# Minibinder variants against S-adenosylmethionine decarboxylase proenzyme

The target was S-adenosylmethionine decarboxylase proenzyme from Ruminiclostridium.

Target sequence: MRPKSNCLVEAKEEQYKFIGTHILGDLYGISNEKLENIDFLEKVVTDGIMKANASCHGIQVKKFNTGGITLIALLAESHVSVHTYPEYNSTFIDAFTCGEHCNPQLIIDTIVEGLKPQKVIINQVRRGKNKRIRYIKSD

Starting binder: NRELFQQAIRELFELLNELEREGFFVNEAYVQFYDGNKPPQVAFSATPDEDSPLTREERRRLRRRQRRAIRRFRRRVRRLQQ

Co-folded model of the target and the binder:
Amino acid sequence: MRPKSNCLVEAKEEQYKFIGTHILGDLYGISNEKLENIDFLEKVVTDGIMKANASCHGIQVKKFNTGGITLIALLAESHVSVHTYPEYNSTFIDAFTCGEHCNPQLIIDTIVEGLKPQKVIINQVRRGKNKRIRYIKSD
Amino acid sequence: NRELFQQAIRELFELLNELEREGFFVNEAYVQFYDGNKPPQVAFSATPDEDSPLTREERRRLRRRQRRAIRRFRRRVRRLQQ
């Protein structure tokens, strides 16, 4: 028996459940030259998509009067988005993948590595299965 | 050190993947990494797989394993931050 690819499996039947993994990141302490640079943001996002062995079907970008940038990448089964706020040296990122066996962890890891924030808040949410959630808080 | 900071994020992802392999469906994990010496703030929600015929005693054992895994994670991150 041979190992399979880690992210995307061609569906041969309608067995995919209504399940997905969403990772949200709040990143602080990032230089404005990165947060206002469309080419840099595109490179960081596409590097993450490539490392995750995902297929990118397109990127849309908008730059606002504030200098902030919204970038959205459409993937074969998901998306990646970035919303920068240069006036706060900060950005929101998120990545979502469909299916039980895919997750966007490597995409998020690569983006955080490229942006080099001083503080990060990560929230990983599994969606579509369990309606009861209890937090186990840290000390 | 940015390399140690990035490693802490990878440790979080490894923990989440490990918990799922051990039979927990991790509904949500929230981690805040601080600048400086503050320990990370961690909140997890995970349940045993509901399709498994677990007794109440077995569920309690799995929850204890979850708590131990979170403690291991906190220790590893604290070491990286030193």

All structures and effects on binding described here were computed, and none was measured experimentally.

## V31F and Y34S

Both replacements lay in the binder's first strand, where V31 paired through its backbone with target I122 and Y34 had no lasting target contact. The variant was predicted to bind more avidly than the starting design and became the parent. F31 kept the pairing, and S34 rested against target K119. The smaller serine may have let the strand settle closer, although either replacement could have supplied the gain.

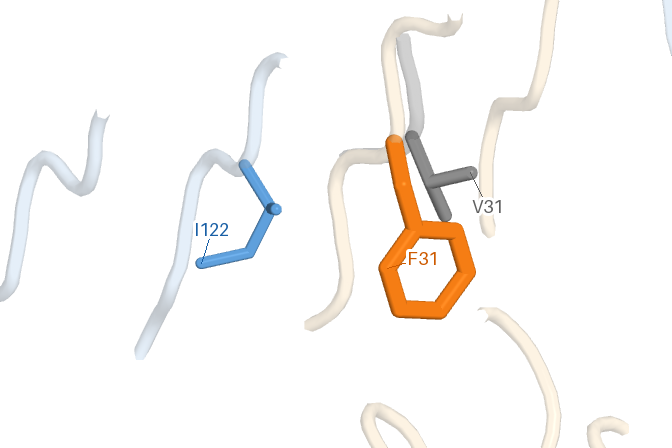
V31F beside target I122, with the old side chain in gray, the new one in orange and target residues in blue. Each close-up shows one of several predicted models, with close polar atoms joined by dashes; the discussion ignores those that don't recur across predictions.

## N27E and D35A

Binder N27, in the first strand, made a backbone hydrogen bond with target R126, while D35, in the following loop, grazed target Q118. Predicted binding improved, and both replacements were carried forward. The contacts stayed the same. Glutamate may have suited the nearby lysines and arginines of the target, but no new salt bridge appeared.

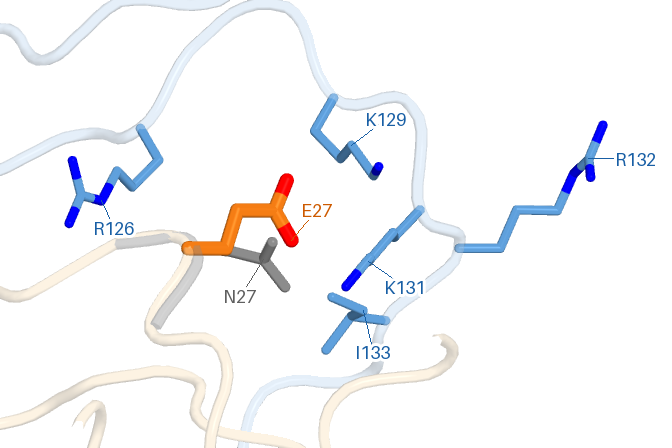
N27E near target R126, K129, K131, R132 and I133.

## R10N, F13L and R74S

In the binder's first helix, R10 formed a salt bridge with target D109, and F13 lay against target I23, Q105 and I108. R74, in the second helix, touched target S138 and D139. Computationally, the variant bound far less favorably than the parent and was dropped. No reliable pose emerged. Losing a charge pair while shrinking a hydrophobic anchor was a plausible but unconfirmed cause.

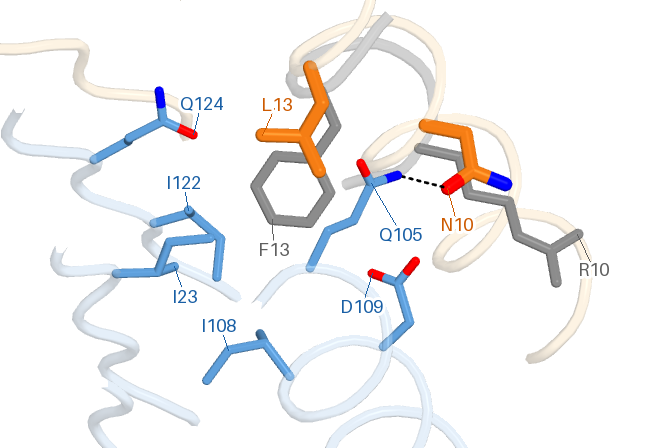
F13L and R10N with target I23, Q105, I108 and D109.

## E20Y, E27I and Q32Y

E20, in the binder's first helix, formed a salt bridge with target R126. In the first strand, E27 paired with that arginine's backbone, and Q32 contacted target K119 and I121. These replacements were very harmful to predicted binding, so the parent stayed. The variant could not be placed with confidence. Removing acidic side chains beside a basic part of the target may have contributed.

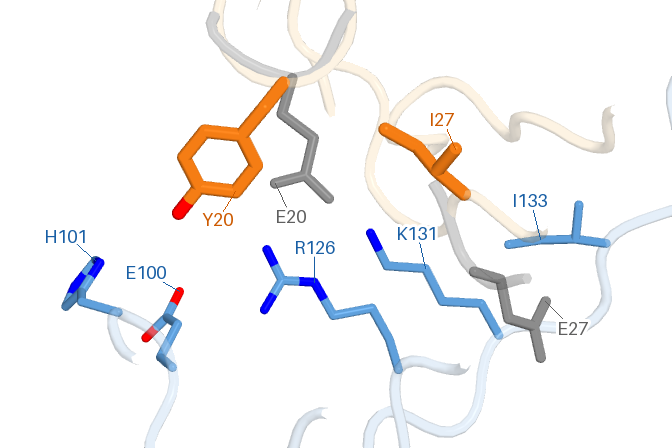
E27I and E20Y, laid onto the parent's pose, near target R126, K131 and I133.

## R2P and R59Y

R2, at the binder's N-terminus, only brushed target K116, and R59, in the second helix, had no persistent target contact. The pair seemed to enhance predicted affinity, giving a new parent. P2 remained at the fringe of target K116, and Y59 lightly touched target Y135. Such faint contacts explained little, though shedding positive charge near target lysines may have helped.

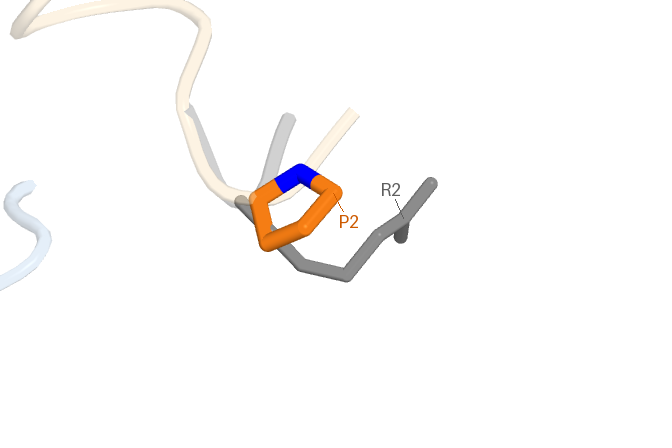
R2P, with no target residue close enough to be drawn.

## F25Y, Q32I and F33I

Along the binder's first strand, F25 leaned on target R126, Q32 touched target K119 and I121, and F33 paired with the backbone of target V120. With these replacements, the modelled complex formed less readily, and the variant was set aside. Y25 added contact with target K131 and a hydrogen bond to target N130. I32 retained only target I121, and I33 preserved the pairing. The added contacts evidently did not offset whatever was lost.

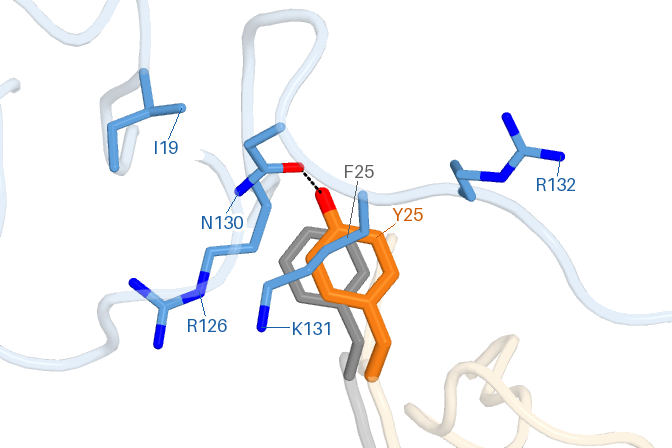
F25Y among target R126, N130, K131 and R132.

## Y30Q and F33I

In the same strand, binder Y30 lay against target I121, and F33 was hydrogen-bonded to target V120 through the backbone. The variant was expected to bind much less avidly than the parent and was discarded. Q30 traded target I121 for a hydrogen bond to target N123, I33 stayed paired, and binder Q6 lost its hydrogen bond to target D109. F33I was shared with the preceding variant, which made it a suspect without isolating it.

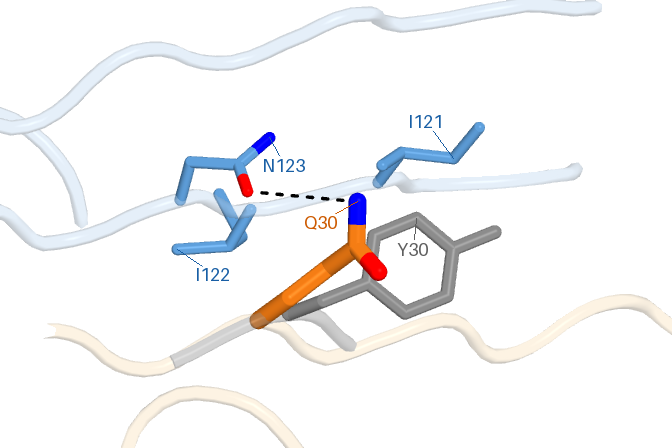
Y30Q beside target I121, I122 and N123.

## F5V, Y30Q and Q32I

F5, in the binder's first helix, covered target P117 through V120. In the first strand, Y30 and Q32 both touched target I121, and Q32 also reached target K119. Predicted binding improved, and this variant became the parent.

V5 kept target P117, Q118 and V120 but released K119. Q30 and I32 both contacted target I121, Q30 hydrogen-bonded to target N123, and binder A35 settled against target Q118. A smaller residue at position 5 may have let the binder sit closer. Y30Q and Q32I had each accompanied F33I in a weaker variant, so neither was harmful in every setting.

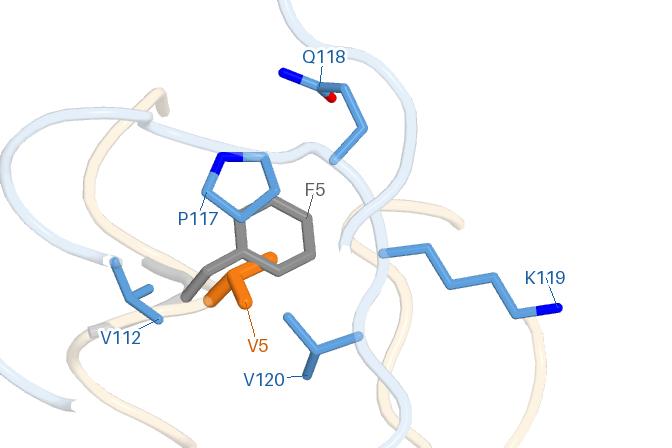
F5V against target V112 and P117 through V120.

## Q6A, E28A and T47V

Q6, in the binder's first helix, hydrogen-bonded to target D109 and E113. E28, in the first strand, touched target V125, and T47, in the second, grazed target R134. Computationally, the variant bound more favorably than the parent and succeeded it.

A6 still met target E113, A28 skimmed target Q124 and V125, and V47 brushed target K131. Binder E3 gained a salt bridge with target K116, though it also approached the like-charged target E113. The hydrogen bonds of Q6 were thus dispensable here, and alanine may have allowed a closer fit of the helix.

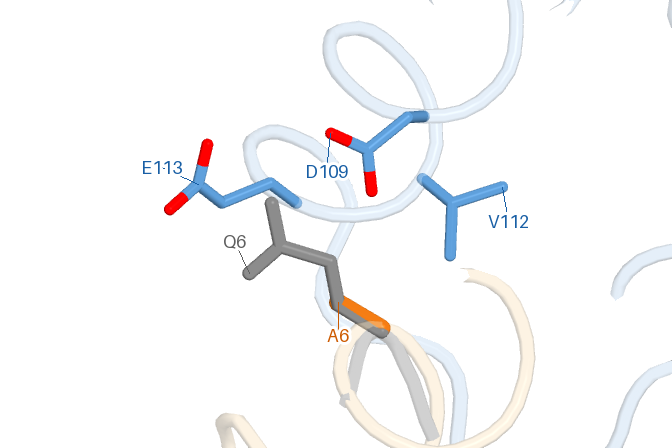
Q6A facing target D109, V112 and E113.

## E14R and F33I

E14, in the binder's first helix, had no stable target contact, while F33 paired with target V120. The replacements were harmful to predicted binding and were not kept. R14 likewise stayed clear of the target and I33 remained paired, but binder V5 lost target P117 and Q118. The phenylalanine may have helped position the neighboring helix, although an effect of the charge reversal could not be excluded.

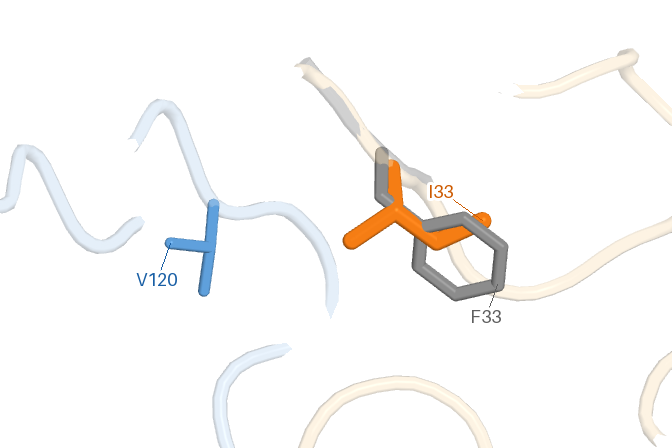
F33I beside target V120.

## I9V, F24W and F33I

I9, in the binder's first helix, sat on the hydrophobic patch of target V112, V120 and I122. In the first strand, F24 had no regular target contact and F33 paired with target V120. The replacements seemed to leave predicted affinity about intact, and the parent was retained.

V9 only just reached the patch, W24 made no lasting contact, and I33 stayed paired. Binder A6 gained target V112, and binder F13 gained target D109 and I122. This repacking may have compensated for the smaller side chains.

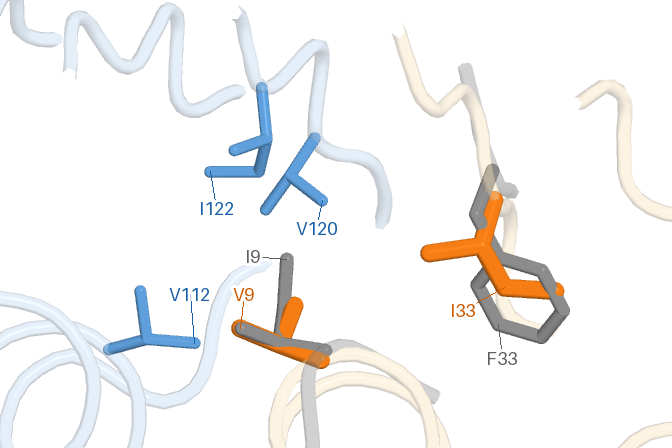
I9V and F33I with target V112, V120 and I122.

## I9V and S45H

Binder I9 rested on target V112, V120 and I122, whereas S45, in the second strand, had no sustained target contact. The modelled complex formed about as readily with these replacements, and the parent stood. H45 also stayed off the target. V9 again loosened its hold, while binder A6 picked up target V112 and binder F31 picked up target I122. Neighbors apparently made up for the missing methyl group.

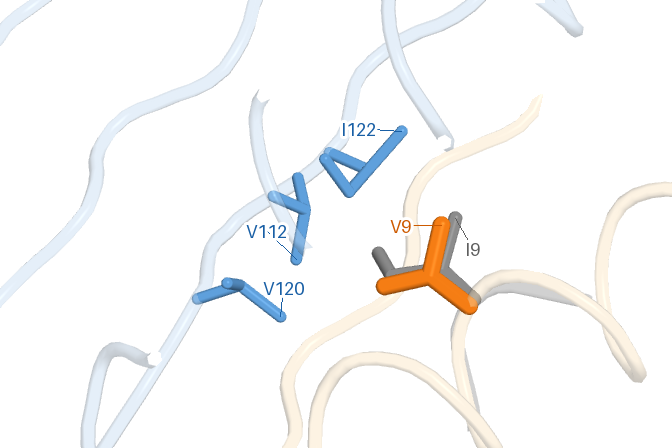
I9V over target V112, V120 and I122.

## F33I and L54V

Binder F33 paired with target V120, and L54, in the loop before the second helix, made a backbone hydrogen bond with target K137. The variant was predicted to bind less avidly than the parent and was rejected. I33 held its pairing, but V54 switched to target I136. Binder V5 lost target P117, and binder I9 lost target V120. Either the shifted loop or the loosened helix could have been responsible.

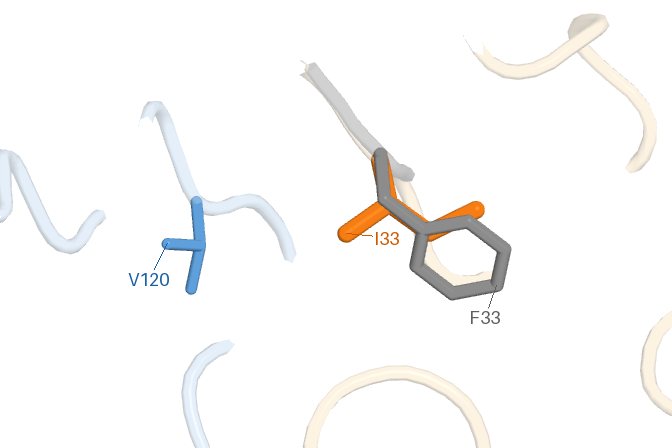
F33I next to target V120.

## A6L, A35L and D51N

A6, in the binder's first helix, touched target E113. In the loops, A35 lay against target Q118 and bonded to its backbone, while D51 had no consistent target contact. Predicted binding was impaired, leaving the parent in place.

L6 spread across target D109, V112 and E113, L35 kept the alanine's contacts, and N51 grazed target K129. Despite some further gains, binder E3 lost its salt bridge with target K116, and binder R10 no longer lay against target D109. Leucine at position 6 may have crowded the helix away from these charged partners.

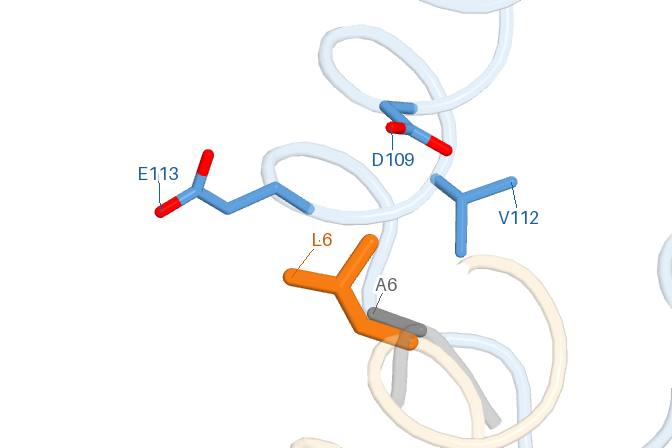
A6L facing target D109, V112 and E113.

## N17I and D51Y

N17, in the binder's first helix, hydrogen-bonded to target Q105, and the loop residue D51 made no steady contact. Computationally, the variant bound less favorably than the parent and was not adopted. I17 hardly reached target Q105, and Y51 only brushed target K131. Isoleucine could not replace the side-chain hydrogen bond, a likely cost, and losing an acid near target lysines may also have mattered.

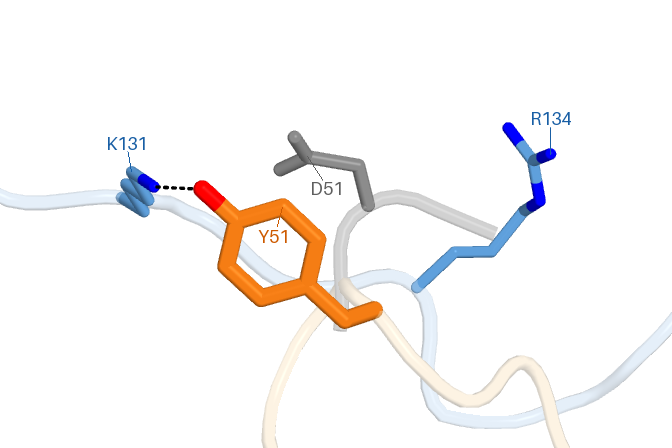
D51Y near target K131 and R134.

## E27I and F33I

Binder E27 and F33 paired with the backbones of target R126 and V120, respectively. Replacing both was harmful to predicted binding, and the parent was kept. Both pairings survived and I27 gained target I133, but binder V5 again lost target P117. The result was consistent with a preference for acid at position 27, support from the ring at position 33, or both.

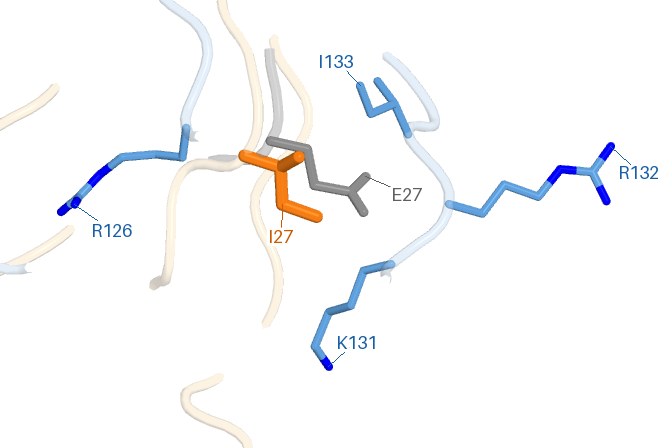
E27I near target R126, K131, R132 and I133.

## V5Y, A28N and P53Y

Binder V5 fitted against target P117, Q118 and V120. A28, in the first strand, skimmed target Q124 and V125, and the loop residue P53 rested on target K137. The replacements seemed to diminish predicted affinity greatly and were dropped.

Y5 added target K119 and a hydrogen bond to the backbone of target Q118, but binder A35 lost its own backbone bond there. N28 remained marginal, and Y53 lost touch with the target. A bulky ring at position 5 may have displaced the end of the strand, while removing proline may have loosened the loop.

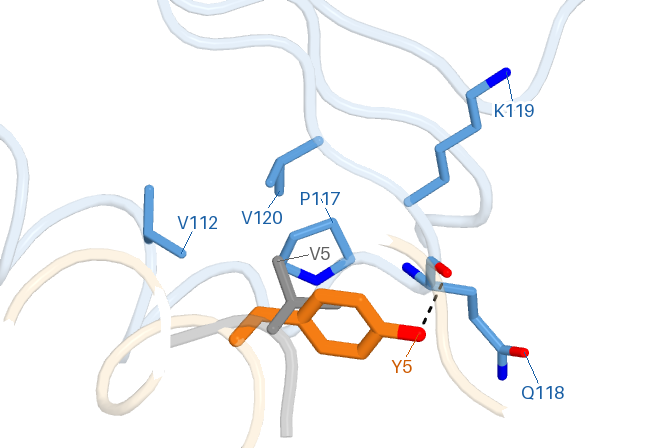
V5Y against target V112 and P117 through V120.

## Final design

The best design was the parent established by Q6A, E28A and T47V. It also carried R2P, F5V, N27E, Y30Q, V31F, Q32I, Y34S, D35A and R59Y. It was predicted to bind far better than the starting design, with a confidently modelled interface.

Final binder: NPELVAQAIRELFELLNELEREGFFVEAAQFIFSAGNKPPQVAFSAVPDEDSPLTREEYRRLRRRQRRAIRRFRRRVRRLQQ

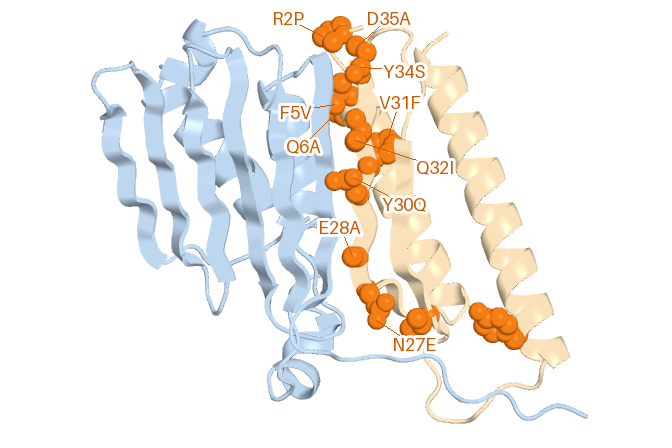
The final complex, with the target in pale blue, the binder in pale orange and side chains that differ from the start as orange spheres.

## What the predictions favor

The predictions favored a binder strand that paired through positions 27, 29, 31, 33 and 35 with target R126, Q124, I122, V120 and Q118. Binder Q30 supplied a hydrogen bond to target N123, and I32 a nonpolar contact with target I121. In the loop, binder P53 and L54 held target K137.

On the adjoining helix, the favored designs had small side chains at positions 5 and 6, an aliphatic one at 9 over target V112, V120 and I122, and phenylalanine at 13 against target I23 and I108. Polar partners bordered this patch: binder E3 with target K116, R10 with target D109, N17 with target Q105, and E20 with target R126.

The predictions argued against bulk at binder positions 5 and 6, stripping those polar partners, and removing the acids at 27 and 51. They also favored keeping F33, since most variants with isoleucine there fared worse and none improved. Every replacement was tested alongside others, so these preferences remained inferences, and added contacts alone did not ensure better predicted binding.